Engineer: What is the target?

Analyst: A small CPxCG-related zinc finger protein from Halobacteriales, possibly just one domain of it. The site is largely helical, with some strand and loop at its edges.

Engineer: The target sequence is: MDCATCGGDTLLVSAPDLGAYLPGEPETVSVCRSCLSVAPAETEPTDDRTAVAALSTGLPDDPDTALALALFVTLCESLALYRSEIEVLVERIERAGVDPLSALDYLQEDPALDLALDVERRRHQLVQLLD

The starting antibody Fv is: VH: QVQLQQSGADLVRPGASVKLSCTASGFTSPVNPQHWVKQRPEQGLEWIGRIFVNEGTAKYAPKFQDKATLTADTSSNTAYLQLSSLTSEDTAVYYCGRIDDDDSWGQGTTLTVSS VL: DIVMTQSQKLMSTSVGDRVSITCKASQIIGNNLAWYQQKPGQSPKPLIYLASFRHTGVPDRFTGSGSGTDFTLTINNVQSDDLADYFCLQQNLKNSTFGAGTKLELK

Predicted starting complex, target first:
Amino acid sequence: MDCATCGGDTLLVSAPDLGAYLPGEPETVSVCRSCLSVAPAETEPTDDRTAVAALSTGLPDDPDTALALALFVTLCESLALYRSEIEVLVERIERAGVDPLSALDYLQEDPALDLALDVERRRHQLVQLLD
Amino acid sequence: QVQLQQSGADLVRPGASVKLSCTASGFTSPVNPQHWVKQRPEQGLEWIGRIFVNEGTAKYAPKFQDKATLTADTSSNTAYLQLSSLTSEDTAVYYCGRIDDDDSWGQGTTLTVSS
Amino acid sequence: DIVMTQSQKLMSTSVGDRVSITCKASQIIGNNLAWYQQKPGQSPKPLIYLASFRHTGVPDRFTGSGSGTDFTLTINNVQSDDLADYFCLQQNLKNSTFGAGTKLELK
């Protein structure tokens, strides 16, 4: 299906745990192959979550952490609405051994991706917000 | 950039129902809901509720729980505000908007409830 | 329900002045506070989100500050174009609440 944010192709993956941070608490989510935008999906998953980790060498090999990072990128577009979810995701990603802000910098530079997020502006805001 | 276009002004009788629309153009974030706000003449802003257009879940301010119904049509990227059992207290301008980092507001819809 | 109080209903000022508009929440809301400007016949225009972040295109003479329950919108070097109503808004996924508004006018 087409990504609502950028029009790119999407993966459909199971997200029973991470869906709690999205409207409707979906069991399946779409992940955009280009901008990493994560959205609720109503259909059965058609892709293994390992496909998410494979979208960029900047994503962790662990599929759950890769999906959490993609969700973090998505929610950072709406800091006012998702502040508390972002804080929980940051803690979760850090417990998995990944620095989310360093990961954002890495993902911004990956030519395989075209993030909709204004990473330079958001990184600055996140540093202020999370301290 | 998202632009919001609201339905035109409406004049209705007390006791009737009305359905106002708000259509987004352009690509939209699936996690950023559409909000509805009421403003009576010479009064402040009152938050009615919000809806996620792609998913359909709505939340309401307690004052509007029994007055307003929010719905959406994903295929047209349109949110709807239905107001029931109209009285003169419902005479107002109704705005739709996205109230976060990339705010966009519709032009407002004037509703007049008159006998 | 969280009540947002703007104790100043009307403020008179002069071009070039510095004004501070206050907003108080009935319970702790962290920094989940926004400021909006509205001129007669127009839709509300966003100024500040998360207490202190300016929206794109908002002049830097508009500054938001505060956290917890007490918040301030400061307008430095007031321009005639800044004469409007100003509303604070608390927001979260469950609900949002506006303050009653503060009208800024010329002396």

How should I read the results?

Analyst: The structures and the changes in binding are all predicted, and none is measured. Binder residues carry HC or LC, for heavy or light chain, and are numbered sequentially along each. Unlabelled residues belong to the target. The template is the best design so far.

Engineer: Does HC Thr57Gln make a better binder?

Analyst: No, it's predicted to be no different. Either side chain in this CDR-H2 position only grazes Gly24.

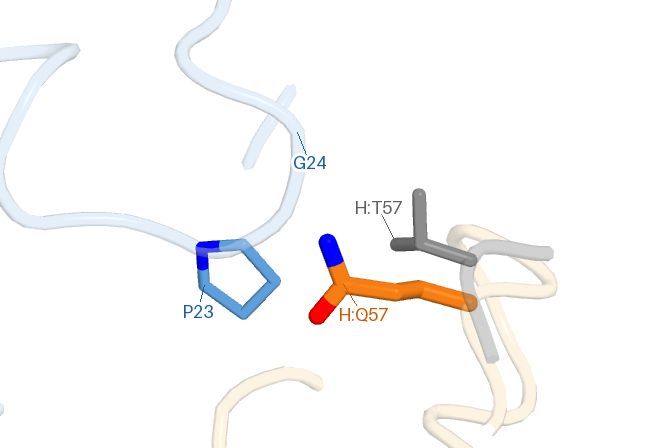
HC Thr57Gln near target Pro23 and Gly24, with the old side chain gray, the new one orange and the target's residues blue. These views use one predicted model apiece and draw its polar contacts as dashes; a bond that most other predictions lack is treated as absent in the text.

Engineer: Would HC Asp100Trp bind any differently from the template?

Analyst: Yes, far more weakly, by prediction. The CDR-H3 aspartate lightly touches Ser78 and Ala80. Tryptophan may be too bulky there, but it yields no reliable pose to confirm that.

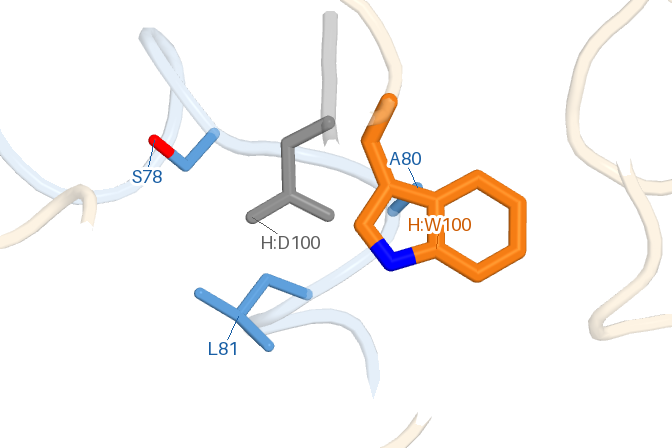
HC Asp100Trp with target Ser78, Ala80 and Leu81.

Engineer: Would HC Phe27Asn lose grip on the target?

Analyst: No, its modelled grip stays about the same. The CDR-H1 ring rests on Ala4, Thr5 and Gly7, while asparagine just brushes Thr5 and Ala116. New hydrogen bonds, HC Thr28 to the Ala4 backbone and HC Asn32 to Ser78, may compensate.

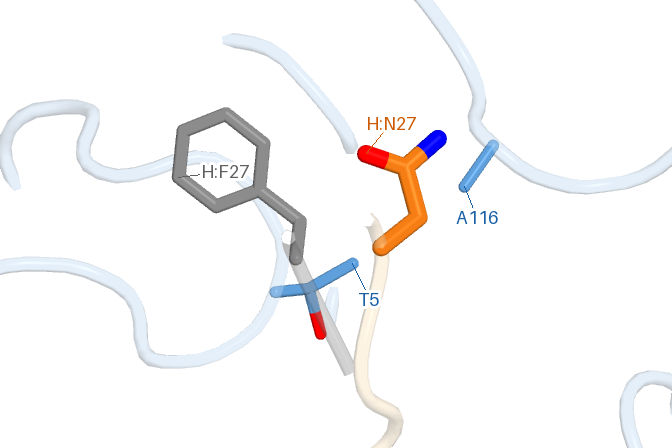
HC Phe27Asn near target Thr5 and Ala116, with the old binder laid onto the new pose.

Engineer: Is HC Phe27Leu + LC Asn32Glu + LC Leu50Ile stronger or weaker than the template?

Analyst: Neither, it's predicted to be about on par. HC Leu27 retains only Thr5, and LC Glu32 skims Ala80 as asparagine does. In CDR-L2, LC Ile50 keeps Leu79 and Ala80 but loses Leu129. HC Asn32 again bonds to Ser78.

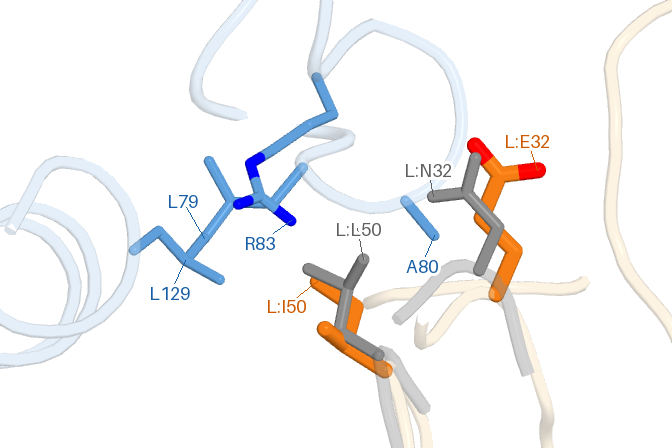
LC Leu50Ile and LC Asn32Glu with target Leu79, Ala80, Arg83 and Leu129.

Engineer: How would you classify binding with HC Val31Asn + HC Glu55Gln?

Analyst: Increased, in the prediction, so this becomes the template. HC Asn31 gives up valine's packing on Thr74 and Leu75, keeps both Tyr82 contacts, packing and a backbone hydrogen bond, and adds a bond to the Val38 backbone. An amide suits such exposed backbone. HC Gln55 trades Pro23 and Gly24 for Pro40, shedding a negative charge beside an acidic target. Either substitution could be responsible.

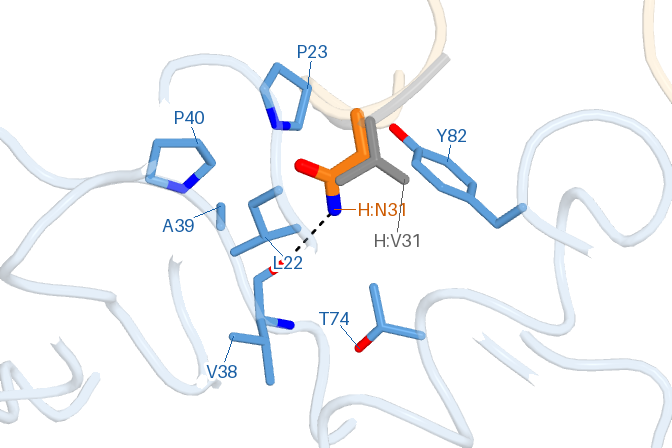
HC Val31Asn with target Pro23, Val38, Thr74 and Tyr82.

Engineer: Does LC Asn32Asp make a better binder?

Analyst: Yes, it's predicted to, and it's carried forward. The CDR-L1 asparagine hardly reaches Ala80 and Arg83, whereas aspartate forms a salt bridge with Arg83. LC Leu93 also gains a backbone hydrogen bond to Leu81, though LC Tyr49 loses a bond to Arg122. Charge alone may not suffice, since glutamate made no such bridge in its earlier combination.

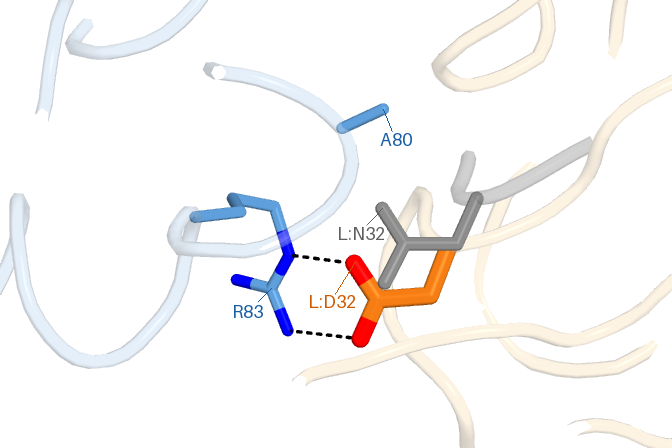
LC Asn32Asp with target Ala80 and Arg83.

Engineer: Would HC Phe52Tyr bind any differently?

Analyst: Yes, the prediction is that it binds more weakly. Both CDR-H2 rings lie against Pro23, so the local contact doesn't explain it. Elsewhere, the HC Asp102 salt bridge to Arg121 and the LC Leu93 bond to Leu81 disappear, suggesting a shifted fit.

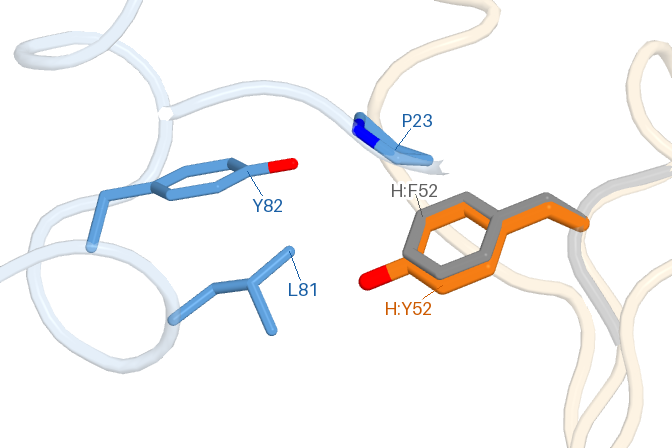
HC Phe52Tyr with target Pro23, Leu81 and Tyr82.

Engineer: Would LC Gln91Leu + LC Leu93Arg + LC Lys94His lose grip?

Analyst: No, its predicted grip tightens, making it the new template. In CDR-L3, LC Gln91 only grazes Ala80, while leucine makes hydrophobic contact with Leu81. The long LC Arg93 keeps leucine's contacts with Leu81, Tyr82 and Glu85, adding a Glu85 salt bridge, packing on Tyr21 and a hydrogen bond to the Ala20 backbone. LC His94 brushes Glu85, where lysine has no lasting contact. Arginine looks important, but nothing isolates it.

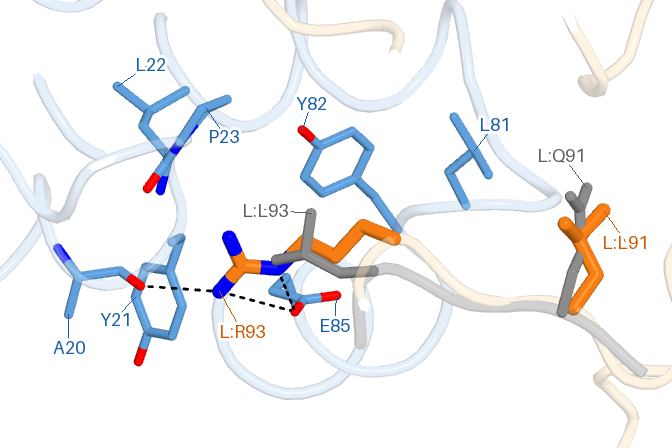
LC Leu93Arg and LC Gln91Leu with target Ala20, Tyr21, Leu81, Tyr82 and Glu85.

Engineer: Is LC Leu50Phe stronger or weaker than the template?

Analyst: Much weaker, as modelled. Leucine nestles among Leu79, Ala80, Arg83 and Leu129, and the ring keeps only the last two. LC Arg93 also loses Ala20, Tyr21 and its backbone bond to Leu81. The ring probably fits poorly and displaces the light chain.

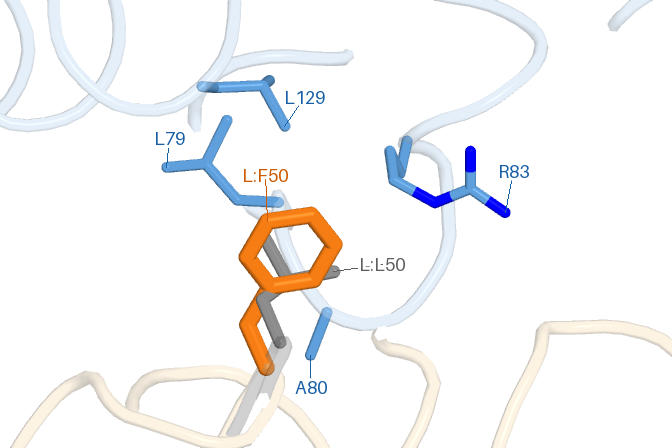
LC Leu50Phe with target Leu79, Ala80, Arg83 and Leu129.

Engineer: How would you classify binding with LC Leu50Trp + LC Phe53Arg + LC Thr56Ala?

Analyst: Sharply decreased, by prediction. LC Trp50 holds only Arg83. LC Arg53 loses the ring's contact with Gln125 and, despite bonding to the Gln128 backbone, brings positive charge near Arg83. LC Ala56 drops a faint Arg121 contact. Bulk and repulsion may both contribute.

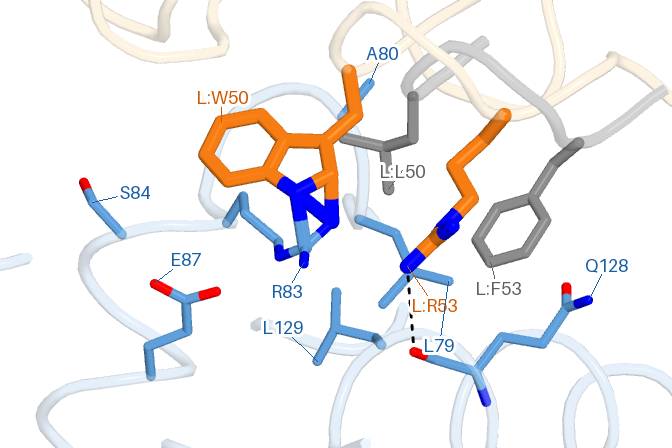
LC Leu50Trp and LC Phe53Arg with target Leu79, Arg83, Gln128 and Leu129.

Engineer: Does HC Asp102Asn make a better binder?

Analyst: No, it's expected to be about the same. The neutral amide loses the Arg121 salt bridge, and neighboring HC Asp101 loses some contacts. That bridge seems dispensable, though the contacts don't show why.

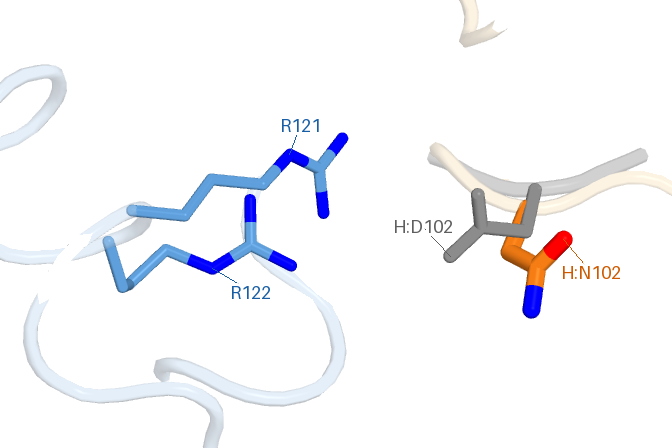
HC Asp102Asn with target Arg121 and Arg122.

Engineer: Would HC Asn31Ser + HC Phe52Leu bind any differently?

Analyst: Yes, far more weakly in the model, with no dependable pose. Both original residues touch Pro23, and the asparagine also bonds to Val38 and Tyr82. Smaller side chains may leave that patch unsupported, but their effects can't be separated.

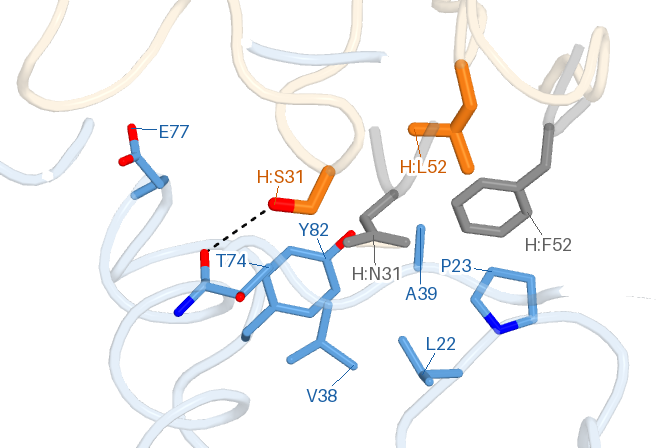
HC Asn31Ser and HC Phe52Leu with target Pro23, Val38 and Tyr82.

Engineer: Would LC Tyr49Gln lose grip?

Analyst: Yes, its predicted grip loosens. This framework tyrosine lies against Ala80 and hydrogen-bonds to Arg121 and Gln125. Glutamine keeps only Ala80, perhaps for lack of reach, and HC Asp101 loses its bond to the Leu79 backbone.

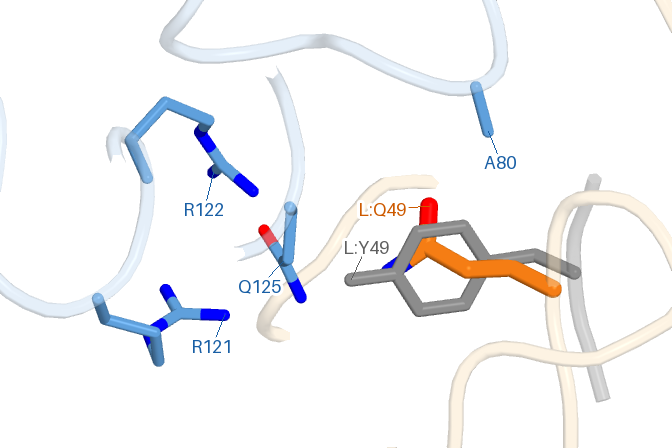
LC Tyr49Gln with target Ala80, Arg121 and Gln125.

Engineer: Is LC Asp32Ile + LC Tyr49Phe + LC Leu50Tyr stronger or weaker?

Analyst: Far weaker, by prediction. LC Ile32 touches Ala80 and Arg83 but cannot form the salt bridge. LC Phe49 meets Arg121 and Gln125 with no hydroxyl to bond them. LC Tyr50 bonds to Arg83 but, like the other rings there, abandons Leu79 and Ala80. Any of these could contribute.

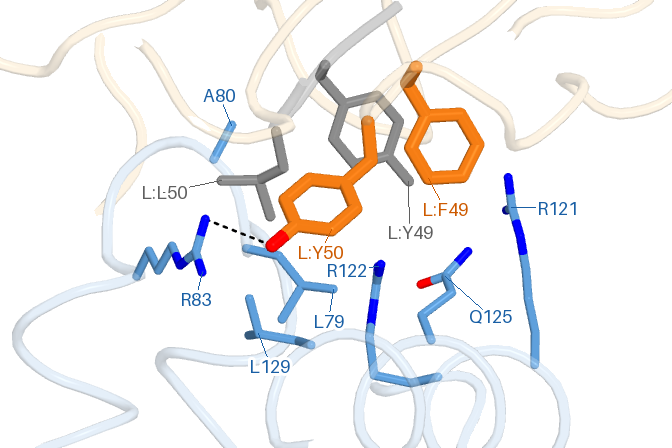
LC Leu50Tyr and LC Tyr49Phe with target Leu79, Ala80, Arg83, Arg121 and Gln125.

Engineer: How would you classify binding with HC Phe52His + LC Leu50Ile + LC Leu91Phe?

Analyst: Greatly decreased, as computed. HC His52 still meets Pro23, LC Ile50 loses only Arg83, and LC Phe91 adds Ala80 to Leu81, while LC Arg93 slips off Tyr21. These modest changes don't explain so large a drop.

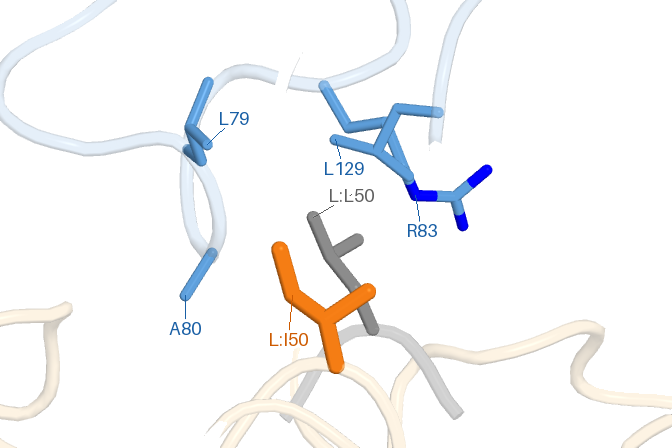
LC Leu50Ile with target Leu79, Ala80, Arg83 and Leu129.

Engineer: Does HC Pro30Ile + HC Pro33Tyr make a better binder?

Analyst: No, a far worse one is predicted, without a trustworthy pose. HC Pro30 rests on Ala4, and HC Pro33 grazes Leu81. Prolines restrict the backbone, so they may shape CDR-H1 around HC Asn31.

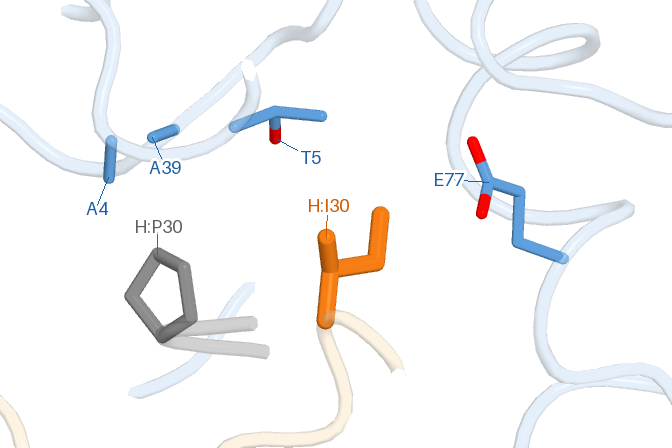
HC Pro30Ile near target Ala4, Thr5 and Ala39, with the variant laid onto the earlier design's pose.

Engineer: Would LC Phe53Tyr + LC Leu91Trp + LC Arg93Val bind any differently?

Analyst: Yes, much more weakly, by prediction. LC Tyr53 swaps Gln125 for Leu129, and LC Trp91 adds Ala80. The short, uncharged LC Val93 keeps only packing on Leu81, and the LC Asp32 salt bridge also goes. Losing arginine's network is a plausible cause, though not an isolated one.

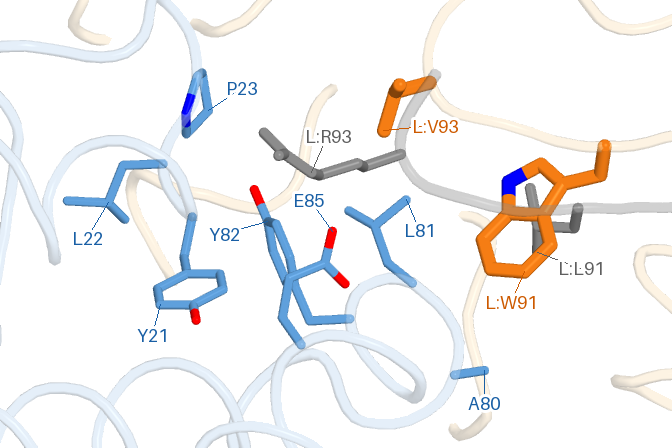
LC Arg93Val and LC Leu91Trp with target Tyr21, Ala80, Leu81, Tyr82 and Glu85.

Engineer: Which design is best overall?

Analyst: The one carrying HC Val31Asn + HC Glu55Gln + LC Asn32Asp + LC Gln91Leu + LC Leu93Arg + LC Lys94His. It's predicted to bind far better than the start, with a confidently modelled interface.

Its sequence is: VH: QVQLQQSGADLVRPGASVKLSCTASGFTSPNNPQHWVKQRPEQGLEWIGRIFVNQGTAKYAPKFQDKATLTADTSSNTAYLQLSSLTSEDTAVYYCGRIDDDDSWGQGTTLTVSS VL: DIVMTQSQKLMSTSVGDRVSITCKASQIIGNDLAWYQQKPGQSPKPLIYLASFRHTGVPDRFTGSGSGTDFTLTINNVQSDDLADYFCLQLNRHNSTFGAGTKLELK

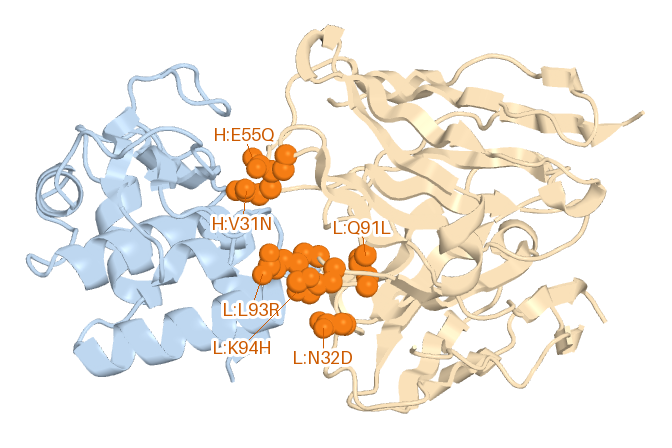
The whole final complex, with the target pale blue, the binder pale orange and side chains that differ from the start as orange spheres.

Engineer: What does this target want from a binder?

Analyst: The predictions favor hydrophobic packing around Leu79, Ala80 and Leu81, supplied by leucines at LC 50 and LC 91, with matched charges nearby: LC Asp32 for Arg83, LC Arg93 for Glu85 and HC Asp101 for Arg122. They favor hydrogen bonds from HC Asn31 to Val38 and Tyr82, and from LC Tyr49 to Arg121 and Gln125, along with HC Phe52 against Pro23. HC 27, HC 57 and HC 102 tolerate the substitutions tried.

They disfavor aromatic rings at LC 50, tryptophan at HC 100, tyrosine at HC 52 and glutamine at LC 49. On the less certain evidence of combined substitutions, they also argue against replacing the CDR-H1 prolines, putting rings at LC 91, shortening LC Arg93 or placing positive charge beside Arg83.